Interviewer: The target is an RNA-binding S4 domain-containing protein, with this sequence: MRVDLFLKKLGILKRKETKEASIFLENKKIKPSHRLKGGELLKILTGESEIELEVIEIPPGNVKKKEREKYVRIIKRKRITSKENRDEFLKWVFGD

The starting binder is a nanobody, numbered sequentially along its chain: QVQLVESGGGLAKPGGSLRLSCVATGTILSLKVLGWYRQAPGKDRELVAEINLKGKTKYADSVKGRFTISRDDAKNAVYLQMSDLKSEDTAVYYCNIQDFDLSSPPLIVYDYWGQGTRVTVSS

Modelled complex:
């Protein structure tokens, strides 16, 4: 399965993000058409996020949202919070 | 970079107890929230418990009074004491660390996840 299709089917990337994403296998950039075998460690960079994940196995077809963990494990995610959400996060982080 | 190692899962009977542990290695900023999430077969991942920098806790309603989250910052560890286990607690349990970078707006949050430890509760 192509890496771009895999990331889309598992909800890692939206269709709009596929053209912007840079995909790395073992720190080397790969094409969106690169075919996955299972067991790969990927880093995906978009304009707003960084995701590190493990490809557990290649799905045979369509994937239900609740079954995604069978095929992919998220290791790390960088998130940028909105200005409005920043104060709420800090209130929780430092609150008593 | 940051690696999370979960342990303590296994098979339990209803009414039993388990203690989950998660130890983080690597470079972690001091501003962190620690948590446990779970995902049952065919369900979405859900928050079980979170603990903030000052030790304040949040729990899912389904686990309040039965589960206790704690942290040991000297060991970079988070624990989940699970008591009065029920069949609906059967899931894969994931350790989570949220590391906050306040150096500039906007706020950046780094989520780190473990591989998960399986808990099965059956009669």
């Amino acid at each position: 399965m192509r890496v771009d299709l895999f990331l889309k089917k598992l909800g890692i990337l939206k269709r709009k993000e596929t053209k912007e994403a840079s995909i790395f296998l073992e720190n080397k950039k790969i094409k969106p058409s690169h075919r996955l075998k299972g067991g790969e460690l990927l880093k995906i960079l978009t304009g707003e996020s960084e995701i590190e994940l493990e490809v557990i196995e290649i799905p045979p077809g369509n994937v239900k949202k609740k079954e995604r963990e069978k095929y992919v494990r998220i290791i790390k995610r960088k998130r940028i919070t909105s200005k409005e959400n920043r104060d709420e996060f800090l209130k929780w982080v430092f609150g008593d | 970079q940051v690696q999370l190692v979960e342990s303590g899962g296994g098979l339990a009977k209803p009414g039993g107890s388990l203690r989950l542990s998660c130890v983080a290695t690597g470079t972690i900023l001091s501003l962190k929230v620690l948590g446990w999430y779970r995902q049952a077969p065919g369900k979405d991942r859900e928050l079980v418990a979170e603990i903030n920098l000052k030790g304040k806790t949040k729990y899912a309603d389904s686990v309040k009074g039965r589960f206790t989250i704690s942290r040991d910052d000297a060991k970079n560890a988070v624990y989940l004491q699970m008591s009065d286990l029920k069949s609906e607690d059967t899931a894969v349990y994931y350790c989570n660390i949220q590391d906050f970078d306040l150096s500039s707006p906007p706020l950046i949050v780094y989520d780190y996840w473990g591989q998960g430890t399986r808990v099965t509760v059956s009669s």

Where do they meet?

Designer: The binder's CDR3 loop pairs backbone to backbone with a lysine- and arginine-rich target strand around Arg77 and Arg79. CDR1 and CDR2 cover the end of a target helix, at Trp92, Val93 and Phe94, and the tail ending in Asp96. All structures and outcomes here are computed predictions, assessed at the interface rather than measured.

Interviewer: Take the binder mutations Lys54Arg and Pro106Arg. In CDR2, Lys54 touches target Phe94, hydrogen-bonds to its backbone and forms a salt bridge with Asp96. In CDR3, Pro106 rests against target Ile80.

Designer: This variant is predicted to bind more tightly and becomes the current lead. Arg54 loses the hydrogen bond but keeps the rest. Arg106 retains Ile80 and adds a salt bridge to target Glu48, plausibly the source of the gain.

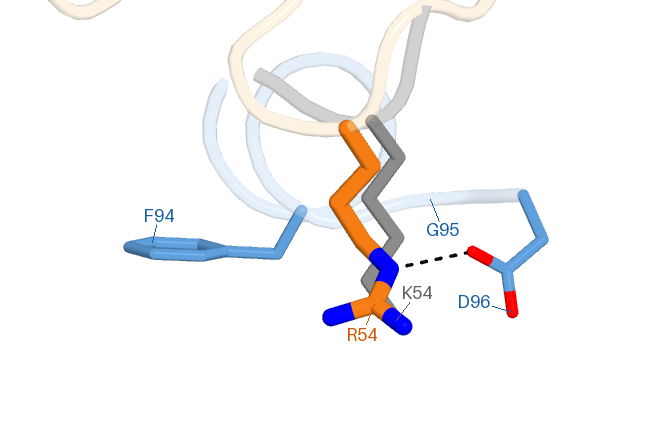
Lys54Arg beside target Phe94, Gly95 and Asp96, with the old side chain gray, the new one orange and target residues blue. Throughout, dashed lines are the polar contacts of just the one model drawn; some don't hold up in repeat predictions, and the text doesn't count them.

Interviewer: What about Arg54Tyr with Arg106Lys, replacing the arginines paired with target Asp96 and Glu48?

Designer: Predicted binding is weaker. The new residues touch target Phe94 and Ile80 respectively, but both salt bridges disappear. Tyrosine has no charge, and the shorter lysine may not reach Glu48.

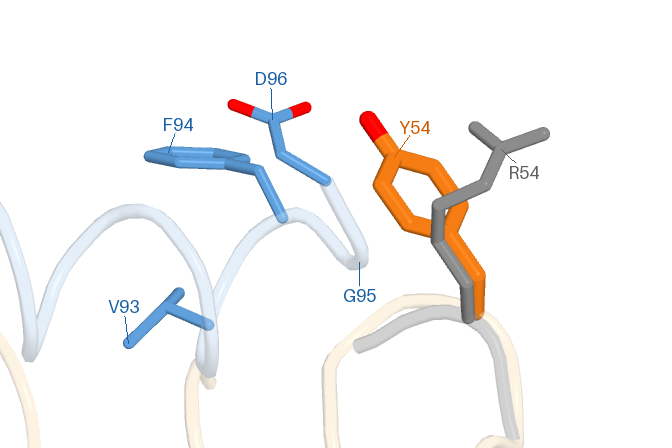
Arg54Tyr with target Val93, Phe94, Gly95 and Asp96.

Interviewer: And Arg54Lys with Phe100Leu? Arg54 meets target Phe94 and Asp96, while CDR3's Phe100 sits against target Phe89, Leu90, Val93 and Phe94.

Designer: It scores level with the current lead, which stays. Lys54 keeps the salt bridge, and Leu100 still touches Phe89 and Val93, so a smaller hydrophobic residue seems adequate there.

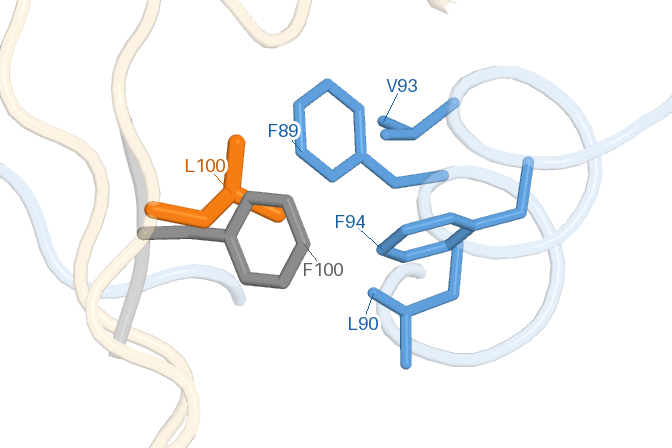
Phe100Leu with target Phe89, Leu90, Val93 and Phe94.

Interviewer: How do Ile51Leu and Tyr112Trp fare? CDR2's Ile51 only grazes target Trp92, and CDR3's Tyr112 lies against target Lys76.

Designer: The calculation sees little difference, and neither is kept. The contacts are unchanged, presumably because either aromatic ring can lie along the lysine's hydrocarbon stem.

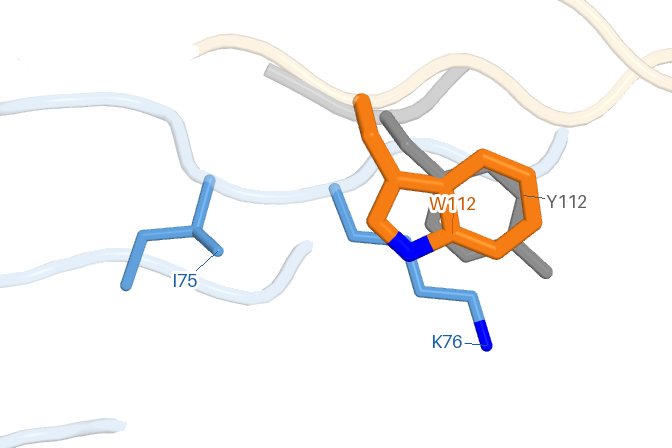
Tyr112Trp beside target Ile75 and Lys76.

Interviewer: Consider Lys32Val, Val109Thr and Asp111Glu. CDR1's Lys32 hardly reaches target Val93. In CDR3, Val109 pairs with the backbone of target Arg79 and touches that residue and Phe89. Asp111 pairs with target Arg77's backbone and forms a salt bridge to Arg79.

Designer: The variant is favored by the calculation, so all three enter the current lead. Val32 nestles against target Val93 and Phe94. Thr109 keeps only the backbone pairing, and Glu111 keeps both interactions. Putting a hydrophobic residue beside a hydrophobic patch may explain the gain, though no mutation is isolated.

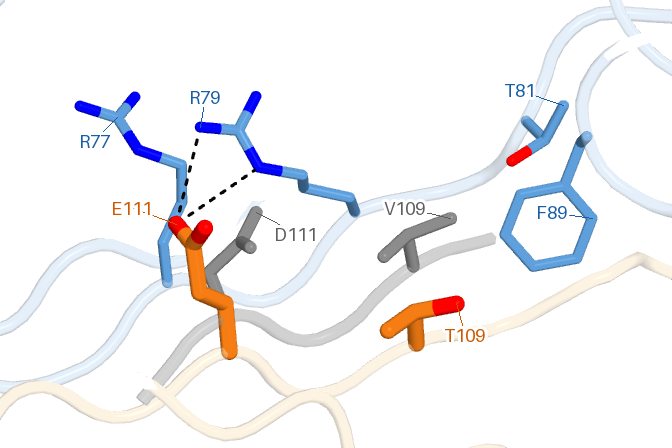
Val109Thr and Asp111Glu with target Arg77, Arg79, Thr81 and Phe89.

Interviewer: What happens with Leu53Ile, Arg54Lys and Lys56Arg, all in CDR2? Leu53 touches target Phe94, Arg54 spans target Phe94 to Asp96, and Lys56 meets target Trp92 and Asp96.

Designer: That is expected to be a much weaker binder. Ile53 and Lys54 touch only Phe94, and Arg56 only Trp92, so these residues abandon Asp96. Isoleucine branches next to the backbone and may sit awkwardly in this loop.

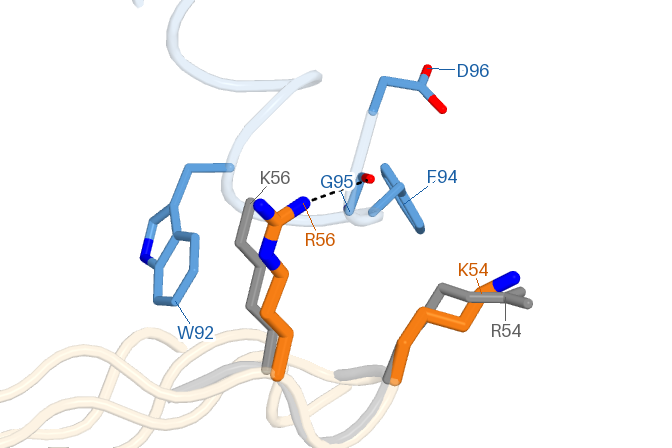
Arg54Lys and Lys56Arg with target Trp92, Phe94, Gly95 and Asp96.

Interviewer: And Glu50Leu, Arg106Gln and Thr109Ser? CDR2's Glu50 touches target Trp92, Arg106 pairs with target Glu48, and Thr109 bonds to target Arg79's backbone.

Designer: It scores far below the current lead. Ser109 keeps the backbone bond, but Leu50 has no lasting contact, and neutral Gln106 trades Glu48 for target Ile80. Binder Arg54 also loses its salt bridge. These losses probably add up.

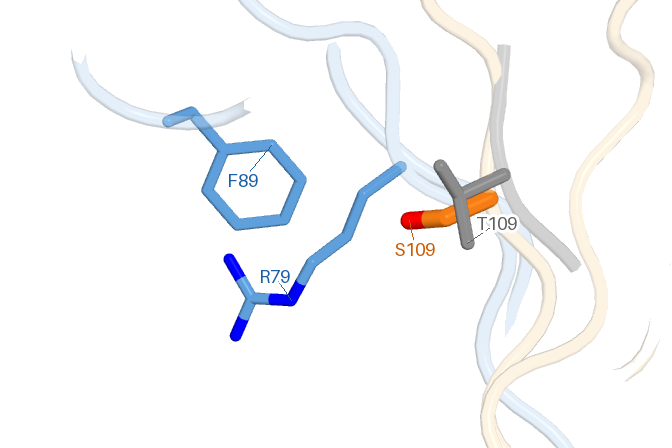
Thr109Ser beside target Arg79 and Phe89.

Interviewer: Suppose Arg54Lys and Lys56Arg come with Phe100Leu. The old residues at 54 and 56 both reach target Asp96, and Phe100 now touches target Phe89 and Phe94.

Designer: Predicted binding is essentially unchanged, and the current lead stands. Arg56 and Leu100 keep their predecessors' contacts, while Lys54 loses the Asp96 salt bridge, which therefore looks dispensable. It also casts suspicion on Leu53Ile, which accompanies the same CDR2 pair in the much weaker variant.

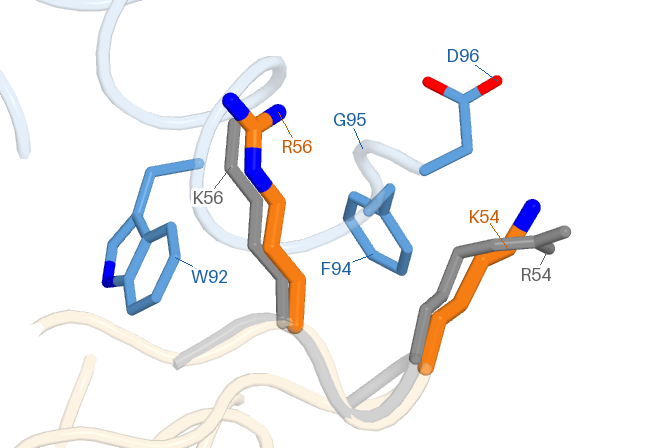
Arg54Lys and Lys56Arg alongside target Trp92, Phe94, Gly95 and Asp96.

Interviewer: What of Tyr110Met and Tyr112Leu in CDR3? Both tyrosines lie against target Lys76, and Tyr110 also reaches Lys78.

Designer: The calculation strongly disfavors this variant. Both replacements touch Lys76, but position 110 loses Lys78. Aromatic faces suit lysine stems and their positive tips, which aliphatic side chains probably cannot match.

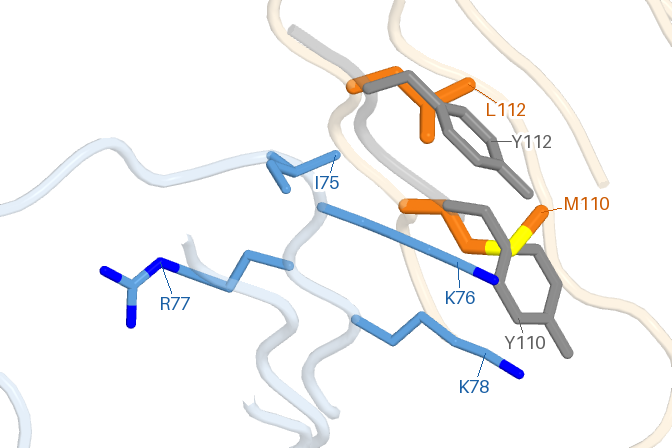
Tyr110Met and Tyr112Leu with target Ile75, Lys76, Arg77 and Lys78.

Interviewer: How about Lys58His with Tyr110His? CDR2's Lys58 touches target Trp92, and Tyr110 contacts target Lys76 and Lys78.

Designer: It is predicted to bind far more weakly. The modelled placement is too uncertain to read contacts from. Histidine's smaller, more polar ring may be a poor partner for the lysines, but that is conjecture.

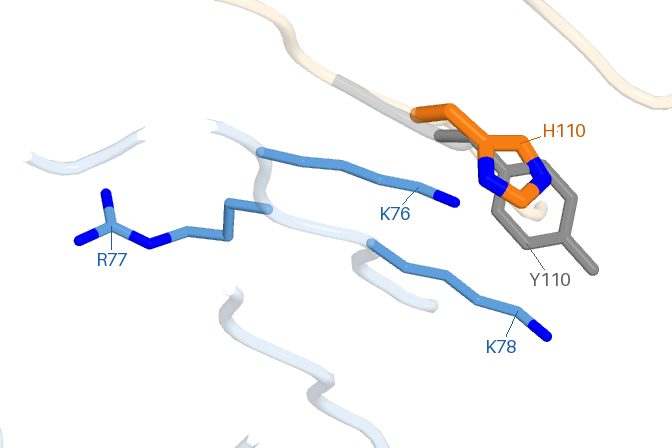
Tyr110His beside target Lys76, Arg77 and Lys78.

Interviewer: Now Val33Gln, Lys58Met and Leu107Gln. CDR1's Val33 touches target Trp92 and Val93, and Lys58 also meets Trp92. CDR3's Leu107 pairs with target Thr81's backbone and contacts Thr81 and Arg86.

Designer: Predicted binding is much weaker, and no reliable arrangement emerges. Both glutamines put polar groups where hydrophobic side chains sit against the target, a possible cause that I cannot separate from Lys58Met.

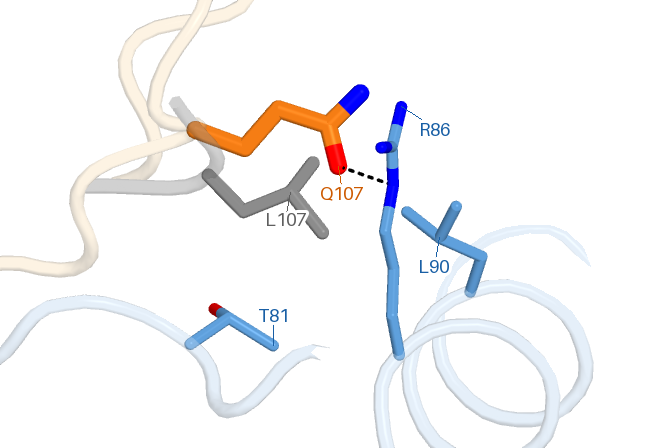
Leu107Gln with target Thr81, Arg86 and Leu90.

Interviewer: And Asn52Thr with Tyr110Leu? CDR2's Asn52 touches target Trp92 and hydrogen-bonds to the backbone there and at Gly95. Tyr110 spans target Lys76 and Lys78.

Designer: This one scores below the current lead. Thr52 touches Trp92 and Val93 without those hydrogen bonds, Leu110 keeps only Lys78, and binder Val33 loses its contacts. The missing ring at 110 is again a suspect.

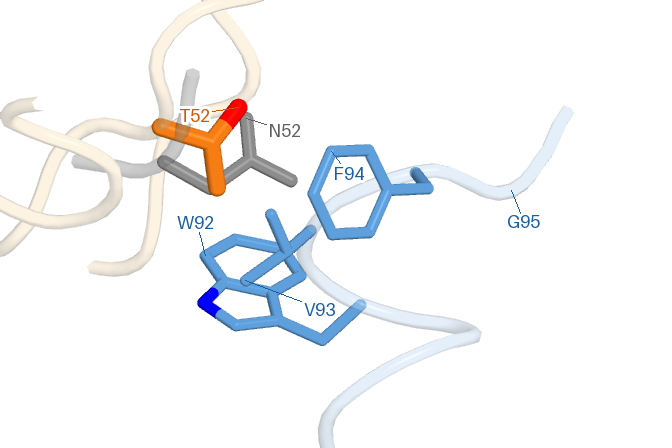
Asn52Thr with target Trp92, Val93, Phe94 and Gly95.

Interviewer: What if Asn52Thr comes with Val33Ile, replacing the valine against target Trp92 and Val93 as well as that hydrogen-bonding asparagine?

Designer: The two designs score about equally, so the current lead remains. Ile33 keeps Val93 and Thr52 keeps Trp92. Binder Lys56 gains hydrogen bonds to the target backbone at Lys91, Trp92 and Gly95, perhaps compensating for asparagine's. That points toward Tyr110Leu as the previous variant's problem.

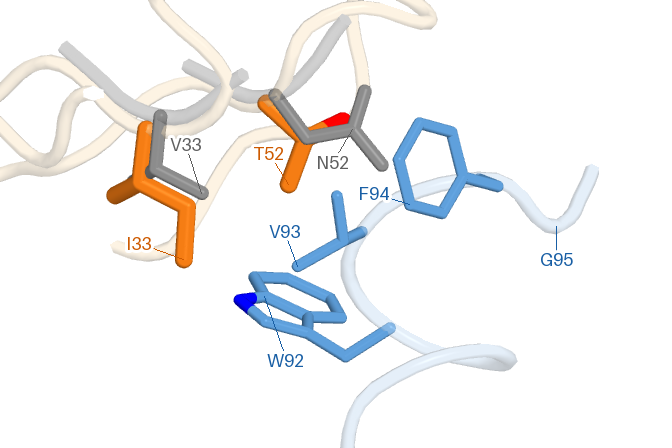
Asn52Thr and Val33Ile with target Trp92, Val93, Phe94 and Gly95.

Interviewer: Take Thr109Val and Glu111Asn. The old residues pair with the target backbone at Arg79 and Arg77 respectively, and Glu111 has the salt bridge to Arg79.

Designer: A far weaker binder is expected, with no dependable geometry to inspect. Valine already occupies 109 in earlier leads, so the likelier cause is removing the negative charge facing this basic strand.

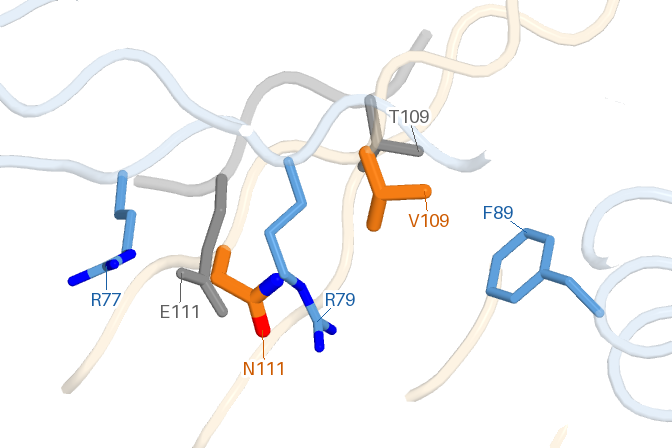
Thr109Val and Glu111Asn with target Arg77, Arg79 and Phe89.

Interviewer: What about Leu53Ile, Arg54Lys and Arg106Glu? Leu53 and Arg54 touch target Phe94, and the arginines pair with target Asp96 and Glu48.

Designer: The variant is disfavored by the calculation. Ile53 touches target Val93 and Phe94, Lys54 keeps only Phe94, and Glu106 rests against target Ile80. Both salt bridges are gone. Glu48 may repel the new glutamate, though Ile53 could also contribute.

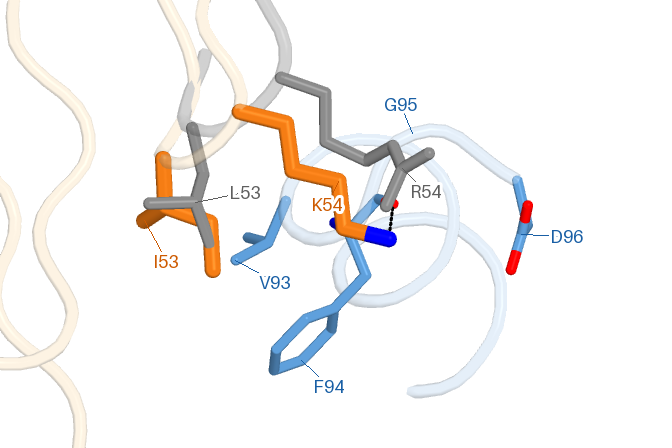
Arg54Lys and Leu53Ile with target Val93, Phe94, Gly95 and Asp96.

Interviewer: And Lys56Arg with Lys58Leu? Both lysines touch target Trp92, and Lys56 also reaches Asp96.

Designer: Predicted binding is stronger, and this becomes the current lead. Arg56 keeps only Asp96, and Leu58 makes no persistent contact, so their own contacts do not explain it. Elsewhere, binder Leu53 regains a backbone hydrogen bond with target Val93, binder Gln98 meets Trp92, and binder Thr109 meets Phe89. The loops may simply settle better.

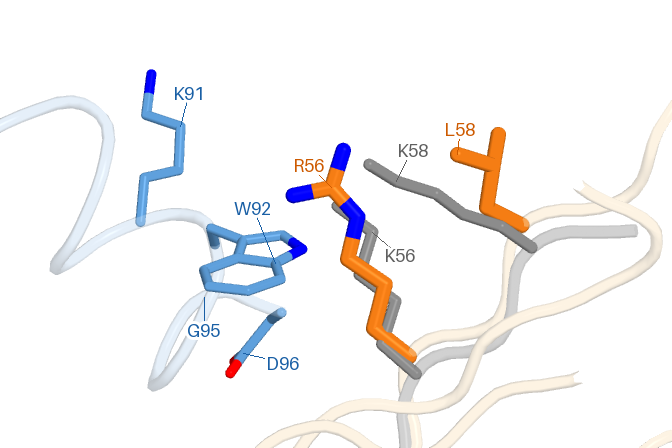
Lys56Arg and Lys58Leu with target Lys91, Trp92, Gly95 and Asp96.

Interviewer: How do Leu53Ile and Ser103Arg fare? Leu53 has that backbone bond and touches target Phe94, while CDR3's Ser103 has no stable target contact.

Designer: The variant is predicted to bind much more weakly. Ile53 keeps Phe94 but loses the bond to Val93, and Arg103 finds no lasting partner. Every variant containing Ile53 scores lower, suggesting that its branching suits the loop poorly, although it never appears alone.

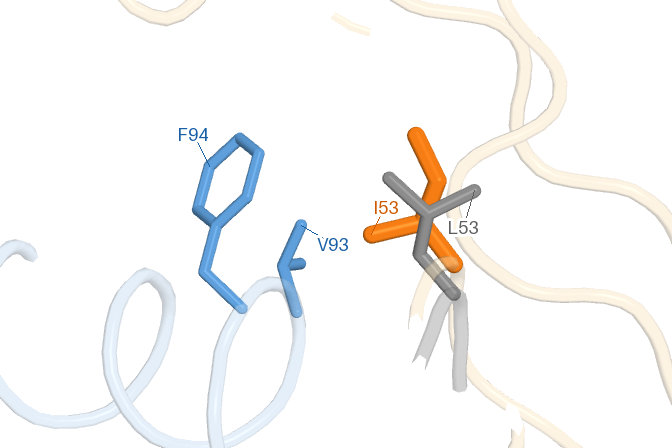
Leu53Ile beside target Val93 and Phe94.

Interviewer: Which design comes out best overall?

Designer: The current lead, carrying Lys32Val, Lys54Arg, Lys56Arg, Lys58Leu, Pro106Arg, Val109Thr and Asp111Glu. It scores far above the start, with moderate confidence in the predicted interface. Its sequence is: QVQLVESGGGLAKPGGSLRLSCVATGTILSLVVLGWYRQAPGKDRELVAEINLRGRTLYADSVKGRFTISRDDAKNAVYLQMSDLKSEDTAVYYCNIQDFDLSSPRLITYEYWGQGTRVTVSS

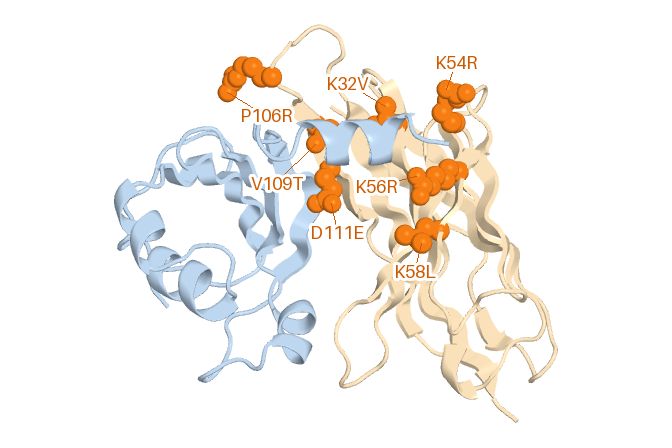
The whole final complex, target pale blue and binder pale orange, with side chains that differ from the start as orange spheres.

Interviewer: What does this target want from a binder?

Designer: Along the target strand, the predictions favor backbone pairing through binder positions 107, 109, 111 and 113. They favor leucine at 107, tyrosine at 110 against target Lys76 and Lys78, and an aromatic ring at 112. An acid at 111 suits target Arg79, and arginine at 106 suits target Glu48.

Around target Phe89 and Trp92 through Phe94, they favor hydrophobic binder residues: valine at 32, valine or isoleucine at 33, leucine at 53, and phenylalanine or leucine at 100. Binder Glu50 hydrogen-bonds to Trp92, and the favored design has arginines at 54 and 56 near target Asp96, with leucine at 58.

Since the mutations come in groups, individual blame is inferred. Still, the predictions favor avoiding isoleucine at 53, replacement of Tyr110 or Arg106, a neutral residue at 111, leucine at 50, and glutamine at 33 or 107.